# Reshaping a minibinder against an ATP-binding protein

The target, an ATP-binding protein or one domain of it: MSTGTLHLLCGKAASGKSRLARELAEAPGTVMLAEEQWLAELFPWGISNPDDYQLYARRVRKVMGPHVVGLLRAGTSVVLDIPANTLADRRWLIDLAQQAGAAHCLHFLDVDPATCRSRLLARHALAPLAAPLDPAGYEALNRYFVAPRPEEKLQVQRHGA

The starting minibinder, 82 residues long: DDDDDDDDDDDDDDDALRALAERAMRRATEAASAEAEETGDRGPLETFSRLLELFRRNRGRLTRKKIGGFLFLFLFLFYFYA

In silico complex, binder last:
């Protein structure tokens, strides 16, 4: 049995990352690990701002990383439902595949920003819980996003709207 | 678990805050359910449902700070992962 494949997801808010992750995980011999579900179960009241989110997400990744390497080495493919949206995050994530000697695929959801914003506005209209989601608010949600770059030498699969 | 503002006898105000927080989370979960039905993306719904259930199980024991944490995480995920 060869090593598994590591599947990563990159895309702006509301681009459909979690839907694609679930579709990929339907393949035989594949498991999905969802960072947001871990955060919800482990730290439901310890995250009170975006900086807390990043801090606790890094702690989750410290635990999750070695298990991903073990799964890949055992021949299990892994879909990481984690936003692989920054250069630093992608380097860290790809290093897991390298440690396992495993193949990787970065799934880039290159969805038109107007489509993504429309999805968020429709959800906000159904449950107006916070300040209005205007263009500046949408840009703040995506402030760290960097599209995959050729110099990263990643195996990229592009998914359009 | 660090609780900086527990036990100063604000129970009635905390109960009102708990009810408000639960109502907000329920409405957001209902919105996520409607979106999942329309788009097929059930990830946000599953996460929000788990947070809402955890909130309900612990409601009477949650301090003001912990309620704030639930609300922040819930709303952040609602906008970020939606």

The site on the target included a stretch from K12 to R19 that resembles a classic phosphate-binding loop. An acidic helix bearing E35, E36 and E41 led into a more hydrophobic region around P44, W45 and Y53, and a leucine-rich flank ran from L120 to L141.

All structures and binding outcomes described here came from computational prediction, and none was measured. Each variant was made from the parent sequence, meaning the best design so far, and compared with it. The starting design had no reliable placement on the target, so its contacts could not be assigned.

## The binder's hydrophobic third helix and its neighbors

F72→A, in the binder's third helix, ranked worse. Neither version had a dependable pose, but alanine removes the whole aromatic ring, so lost hydrophobic surface was a plausible cause.

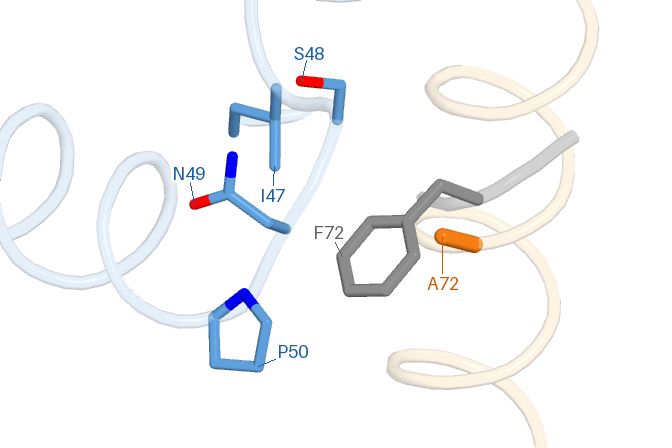
F72→A, with the old side chain in gray, the new one in orange and target residues I47, S48, N49 and P50 in blue. These views use one predicted model apiece and draw its polar contacts as dashes; the discussion ignores those that don't recur across predictions.

Predicted affinity decreased with L73→V, one position along. The pose remained uncertain. Valine is shorter than leucine and branches next to the backbone, which may have cost reach or helix stability.

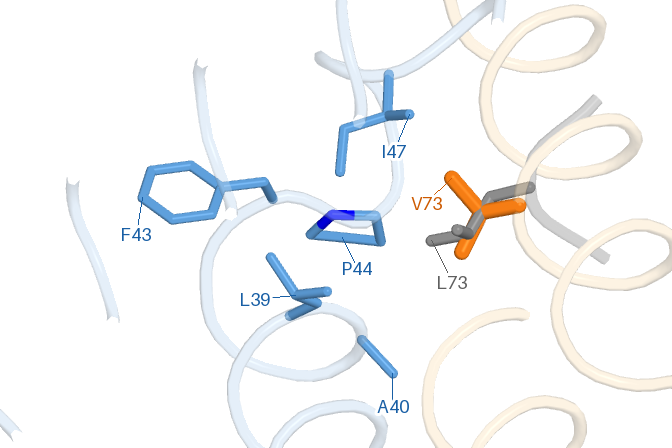
L73→V with target residues L39, F43, P44 and I47.

L54→V/F76→V/Y79→N, spanning the second and third helices, was predicted to diminish binding. All three side chains became smaller and two rings disappeared, but without trustworthy contacts or separate tests, no single substitution could be blamed.

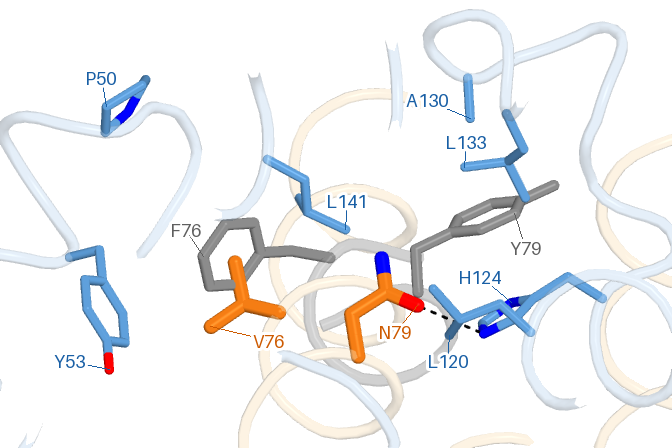
F76→V and Y79→N with target residues P50, Y53, L120, H124 and L133.

F80→Y, near the end of the third helix, ranked about the same and was not carried forward. It kept the ring and added a hydroxyl, a modest change that left the placement unresolved.

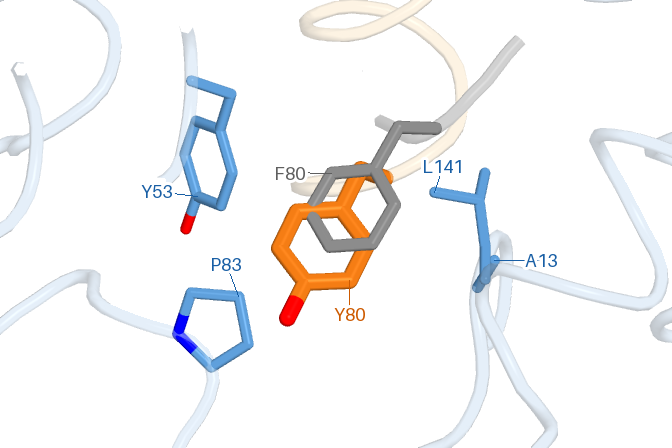
F80→Y with target residues A13, Y53, P83 and L141.

In the first helix, A34→Y left predicted affinity essentially unchanged. The much larger side chain did not settle the binder onto the target, and the parent sequence kept its alanine.

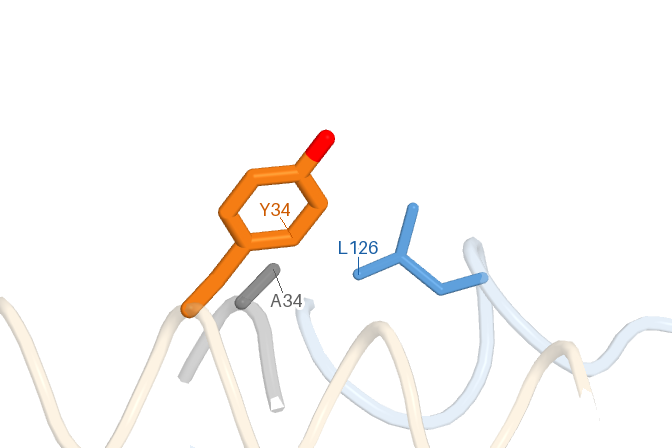
A34→Y with target residue L126.

The variant F72→T/F76→N ranked worse. Two rings a turn apart on the third helix became small polar groups, which probably broke up a hydrophobic face, although there was no reliable pose to confirm it.

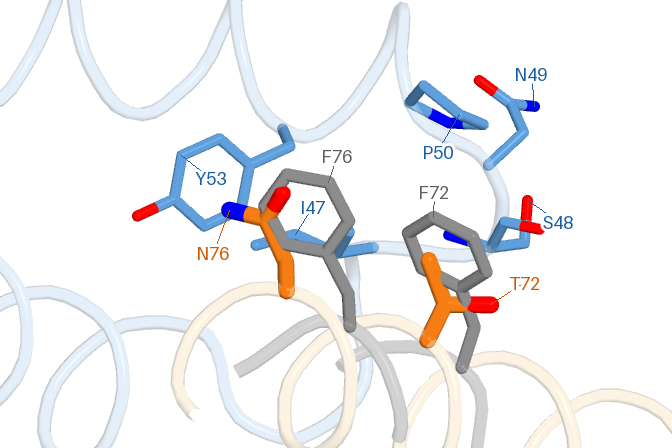
F72→T/F76→N with target residues I47 to P50 and Y53.

With F72→S alone, predicted affinity fell. Contacts again could not be assigned. Alanine and serine had now each fared worse here, suggesting that the loss of bulk mattered whether the replacement was polar or not.

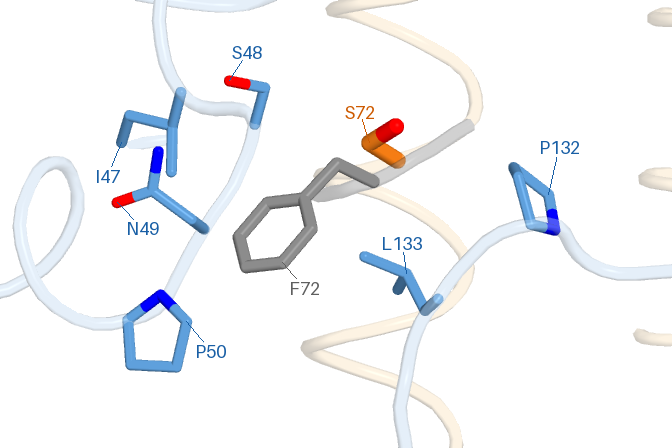
F72→S with target residues I47 to P50, P132 and L133.

Y79→E was predicted to weaken binding. An aromatic residue of the third helix became a carboxylate, and the pose stayed undefined. Together with the earlier variant carrying asparagine here, this hinted at a preference for the ring.

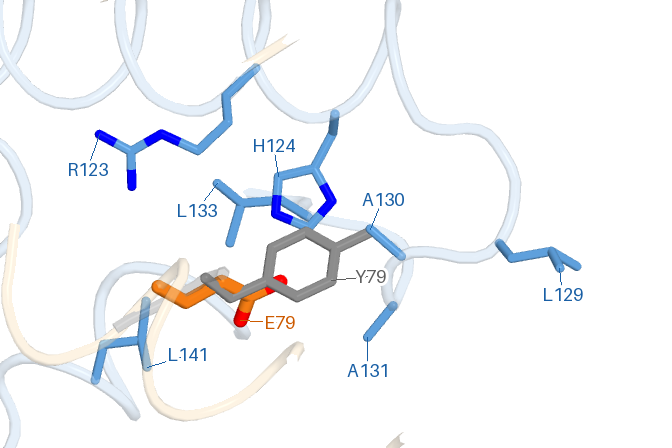
Y79→E with target residues R123, H124, L129 and L133.

D1→S/L73→I/F78→L ranked below the parent sequence. It removed an acidic side chain at the N-terminus, and in the third helix it moved a branch point toward the backbone and took away a ring. No dependable contacts separated these effects, but keeping the helix hydrophobic was not enough in this combination.

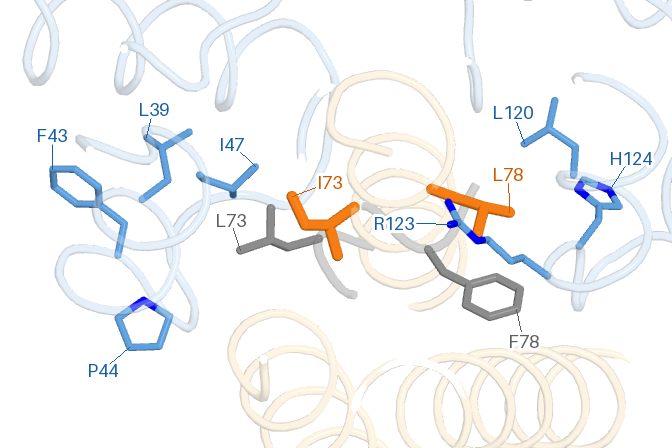
L73→I and F78→L with target residues L39, P44, L120 and R123.

Predicted affinity decreased for F76→E, which also lacked a settled pose. Valine, asparagine and glutamate at this position had all appeared in poorer variants. Loss of the ring was the simplest shared explanation, though only glutamate was tested alone.

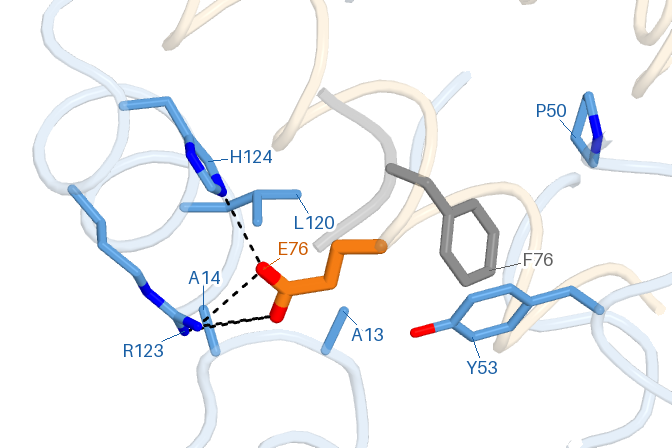
F76→E with target residues including P50, Y53, L120 and R123.

## The target's leucine-rich flank and acidic helix

A24→R, in the first helix, ranked better and became the new parent sequence. The binder now had a defined pose, in which its R24 lay against target L129. Arginine has a long hydrocarbon stem beneath its charged tip, which may have reached a leucine that alanine could not.

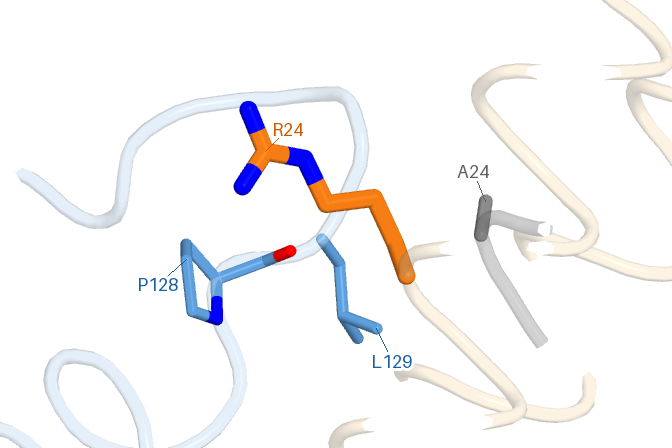
A24→R with target residues P128 and L129.

P44→I/K65→E was predicted to diminish binding and was dropped. The binder's P44, in the loop before the second helix, had rested against target E36, while its K65, in the third helix, had no consistent partner. The variant lost the defined pose. Proline's rigidity may have shaped the loop, or the charge reversal may have been unfavorable.

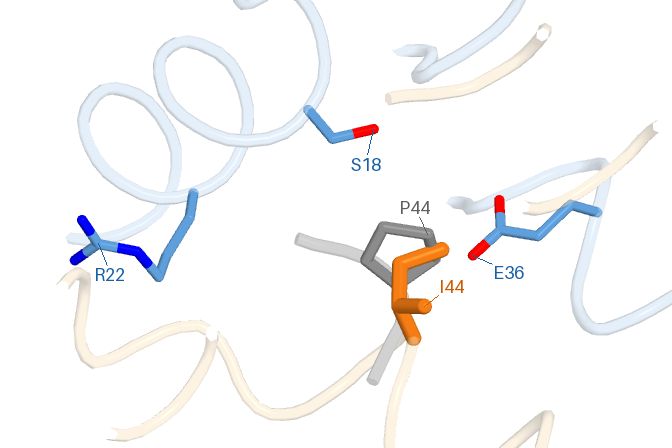
The binder's P44→I with target residues S18, R22 and E36.

Predicted affinity increased with L77→I, and this third-helix substitution was kept. Both side chains contacted target E36, but the variant also gained a hydrogen bond from binder T47 to that glutamate. The different branching perhaps adjusted how the helices sat, allowing a contact elsewhere to form.

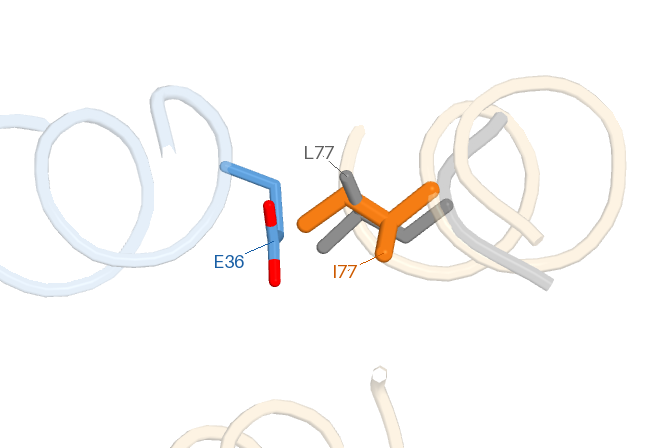
L77→I with target residue E36.

## The binder's C-terminus and the target's phosphate-binding loop

A82→P, at the binder's C-terminus, was predicted to boost binding and joined the parent sequence. Alanine had only grazed target residues A14 to S18 and R123. Proline settled against target R123 and made a backbone hydrogen bond to target K17. Its ring restricts backbone rotation, which may have held the chain end in a useful orientation.

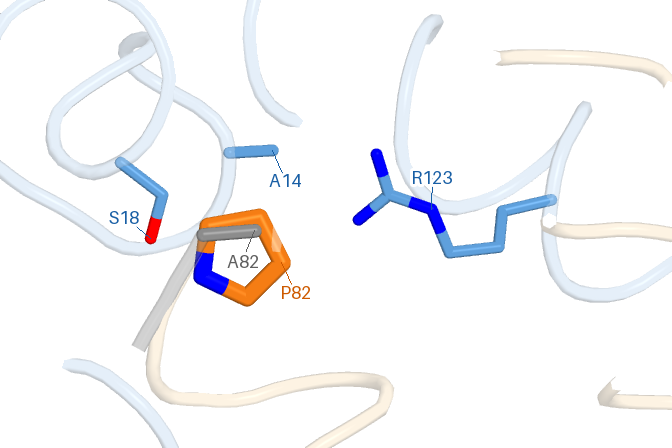
A82→P with target residues A14, S18 and R123.

L54→I/F80→M ranked better, and both substitutions were carried forward. In the second helix, I54 kept leucine's contact with target P44 and added target E41. Where F80 had touched target P83, the more flexible M80 met target L141 and formed a backbone hydrogen bond to target K17.

Nearby, binder Y81 gained a backbone-to-backbone hydrogen bond with target S18, while binder Y79 lost contact with target L133. The helix end seemed to have reseated, but neither substitution could be credited alone.

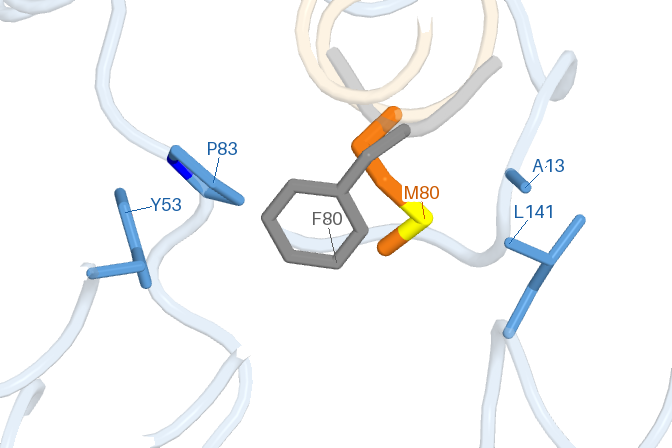
F80→M with target residues A13, Y53, P83 and L141.

Y81→N, at the end of the third helix, ranked far worse. The tyrosine had hydrogen-bonded to target E35 and Y53, engaged target S18 through backbone hydrogen bonds, and nestled against target E35, E36 and P83. Asparagine merely brushed target K17, S18, E36 and P83.

The losses spread: binder P44 left target E36, binder L73 left target L39, and binder M80 lost its bond to target K17. Tyrosine, which stayed in the parent sequence, apparently served as an anchor. Asparagine can also form hydrogen bonds, but it has neither the reach nor the broad ring.

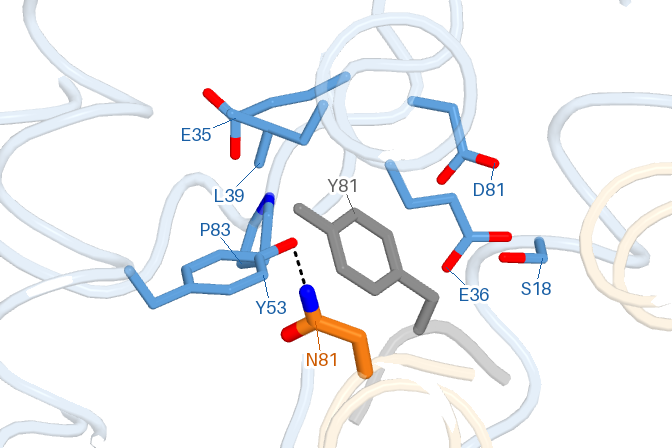
Y81→N with target residues S18, E35, E36, Y53 and P83.

## The rim of the interface

Predicted affinity increased with A34→V/F48→L/Q75's substitution L75→Q, and all three were kept. Binder positions 34 and 48, in the first and second helices, had no persistent target contact before or after. In the third helix, L75 had touched target L129 and A130, whereas Q75 kept only L129. Binder T47 lost its hydrogen bond to target E36, and binder N58 and L62 parted from target W45.

These contacts did not explain the gain. Altered packing within the binder, or a polar group better suited to a partly exposed position, might have contributed.

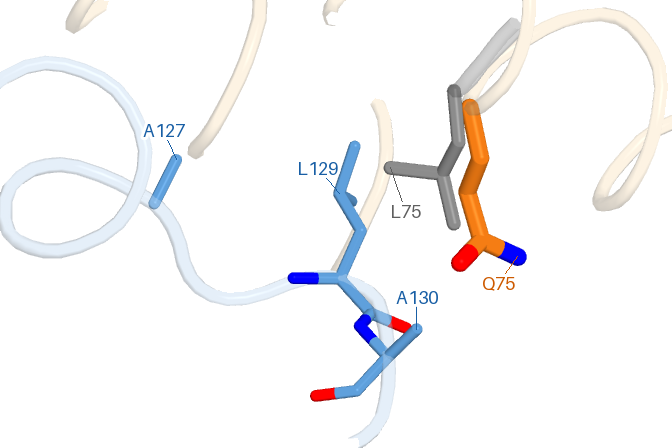
L75→Q with target residues A127, L129 and A130.

## The whole interface

That variant was the best overall, ranking far above the start with a confidently modelled interface. It carried A24→R/A34→V/F48→L/L54→I/L75→Q/L77→I/F80→M/A82→P.

Its sequence: DDDDDDDDDDDDDDDALRALAERRMRRATEAASVEAEETGDRGPLETLSRLLEIFRRNRGRLTRKKIGGFLFLFQFIFYMYP

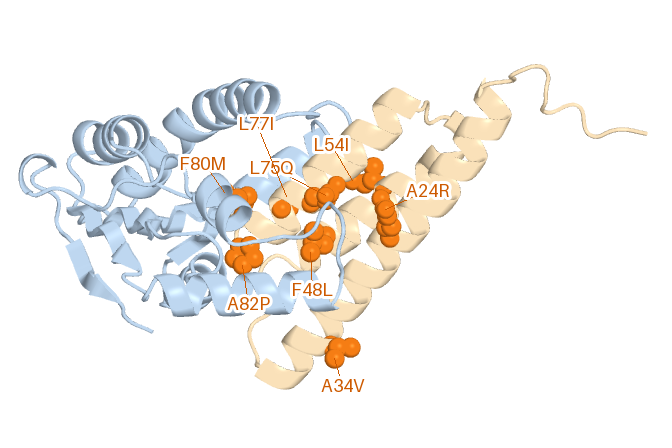
The final complex, with the target in pale blue, the binder in pale orange and side chains that differ from the start as orange spheres.

The predictions favored a third helix rich in large hydrophobic side chains. In the final model, binder F72 lay along target I47 to P50, binder L73 met target L39 and P44, and binder F76 met target Y53. Binder F78 contacted target R123 and L129, while binder Y79 rested against target L120, H124 and L133 and hydrogen-bonded to the histidine.

At the binder's C-terminus, the clearest preference was for tyrosine at 81, reaching target E35 and Y53. Proline was favored at 82, beside the phosphate-binding loop, as was isoleucine at 77. Methionine at 80 and isoleucine at 54 were supported only as a pair. Arginine at 24 helped when introduced, although it was not among the final contacts. Complementary charges also lined the interface, with salt bridges from binder E35 to target R123 and from binder R50 to target E41, neither tested by substitution.

The predictions argued against small or acidic replacements for the binder's rings at 72, 76 and 79, against shortening its L73, and against changing its P44 and K65 together to isoleucine and glutamate. Most strongly, they disfavored trading its Y81 for a short polar side chain.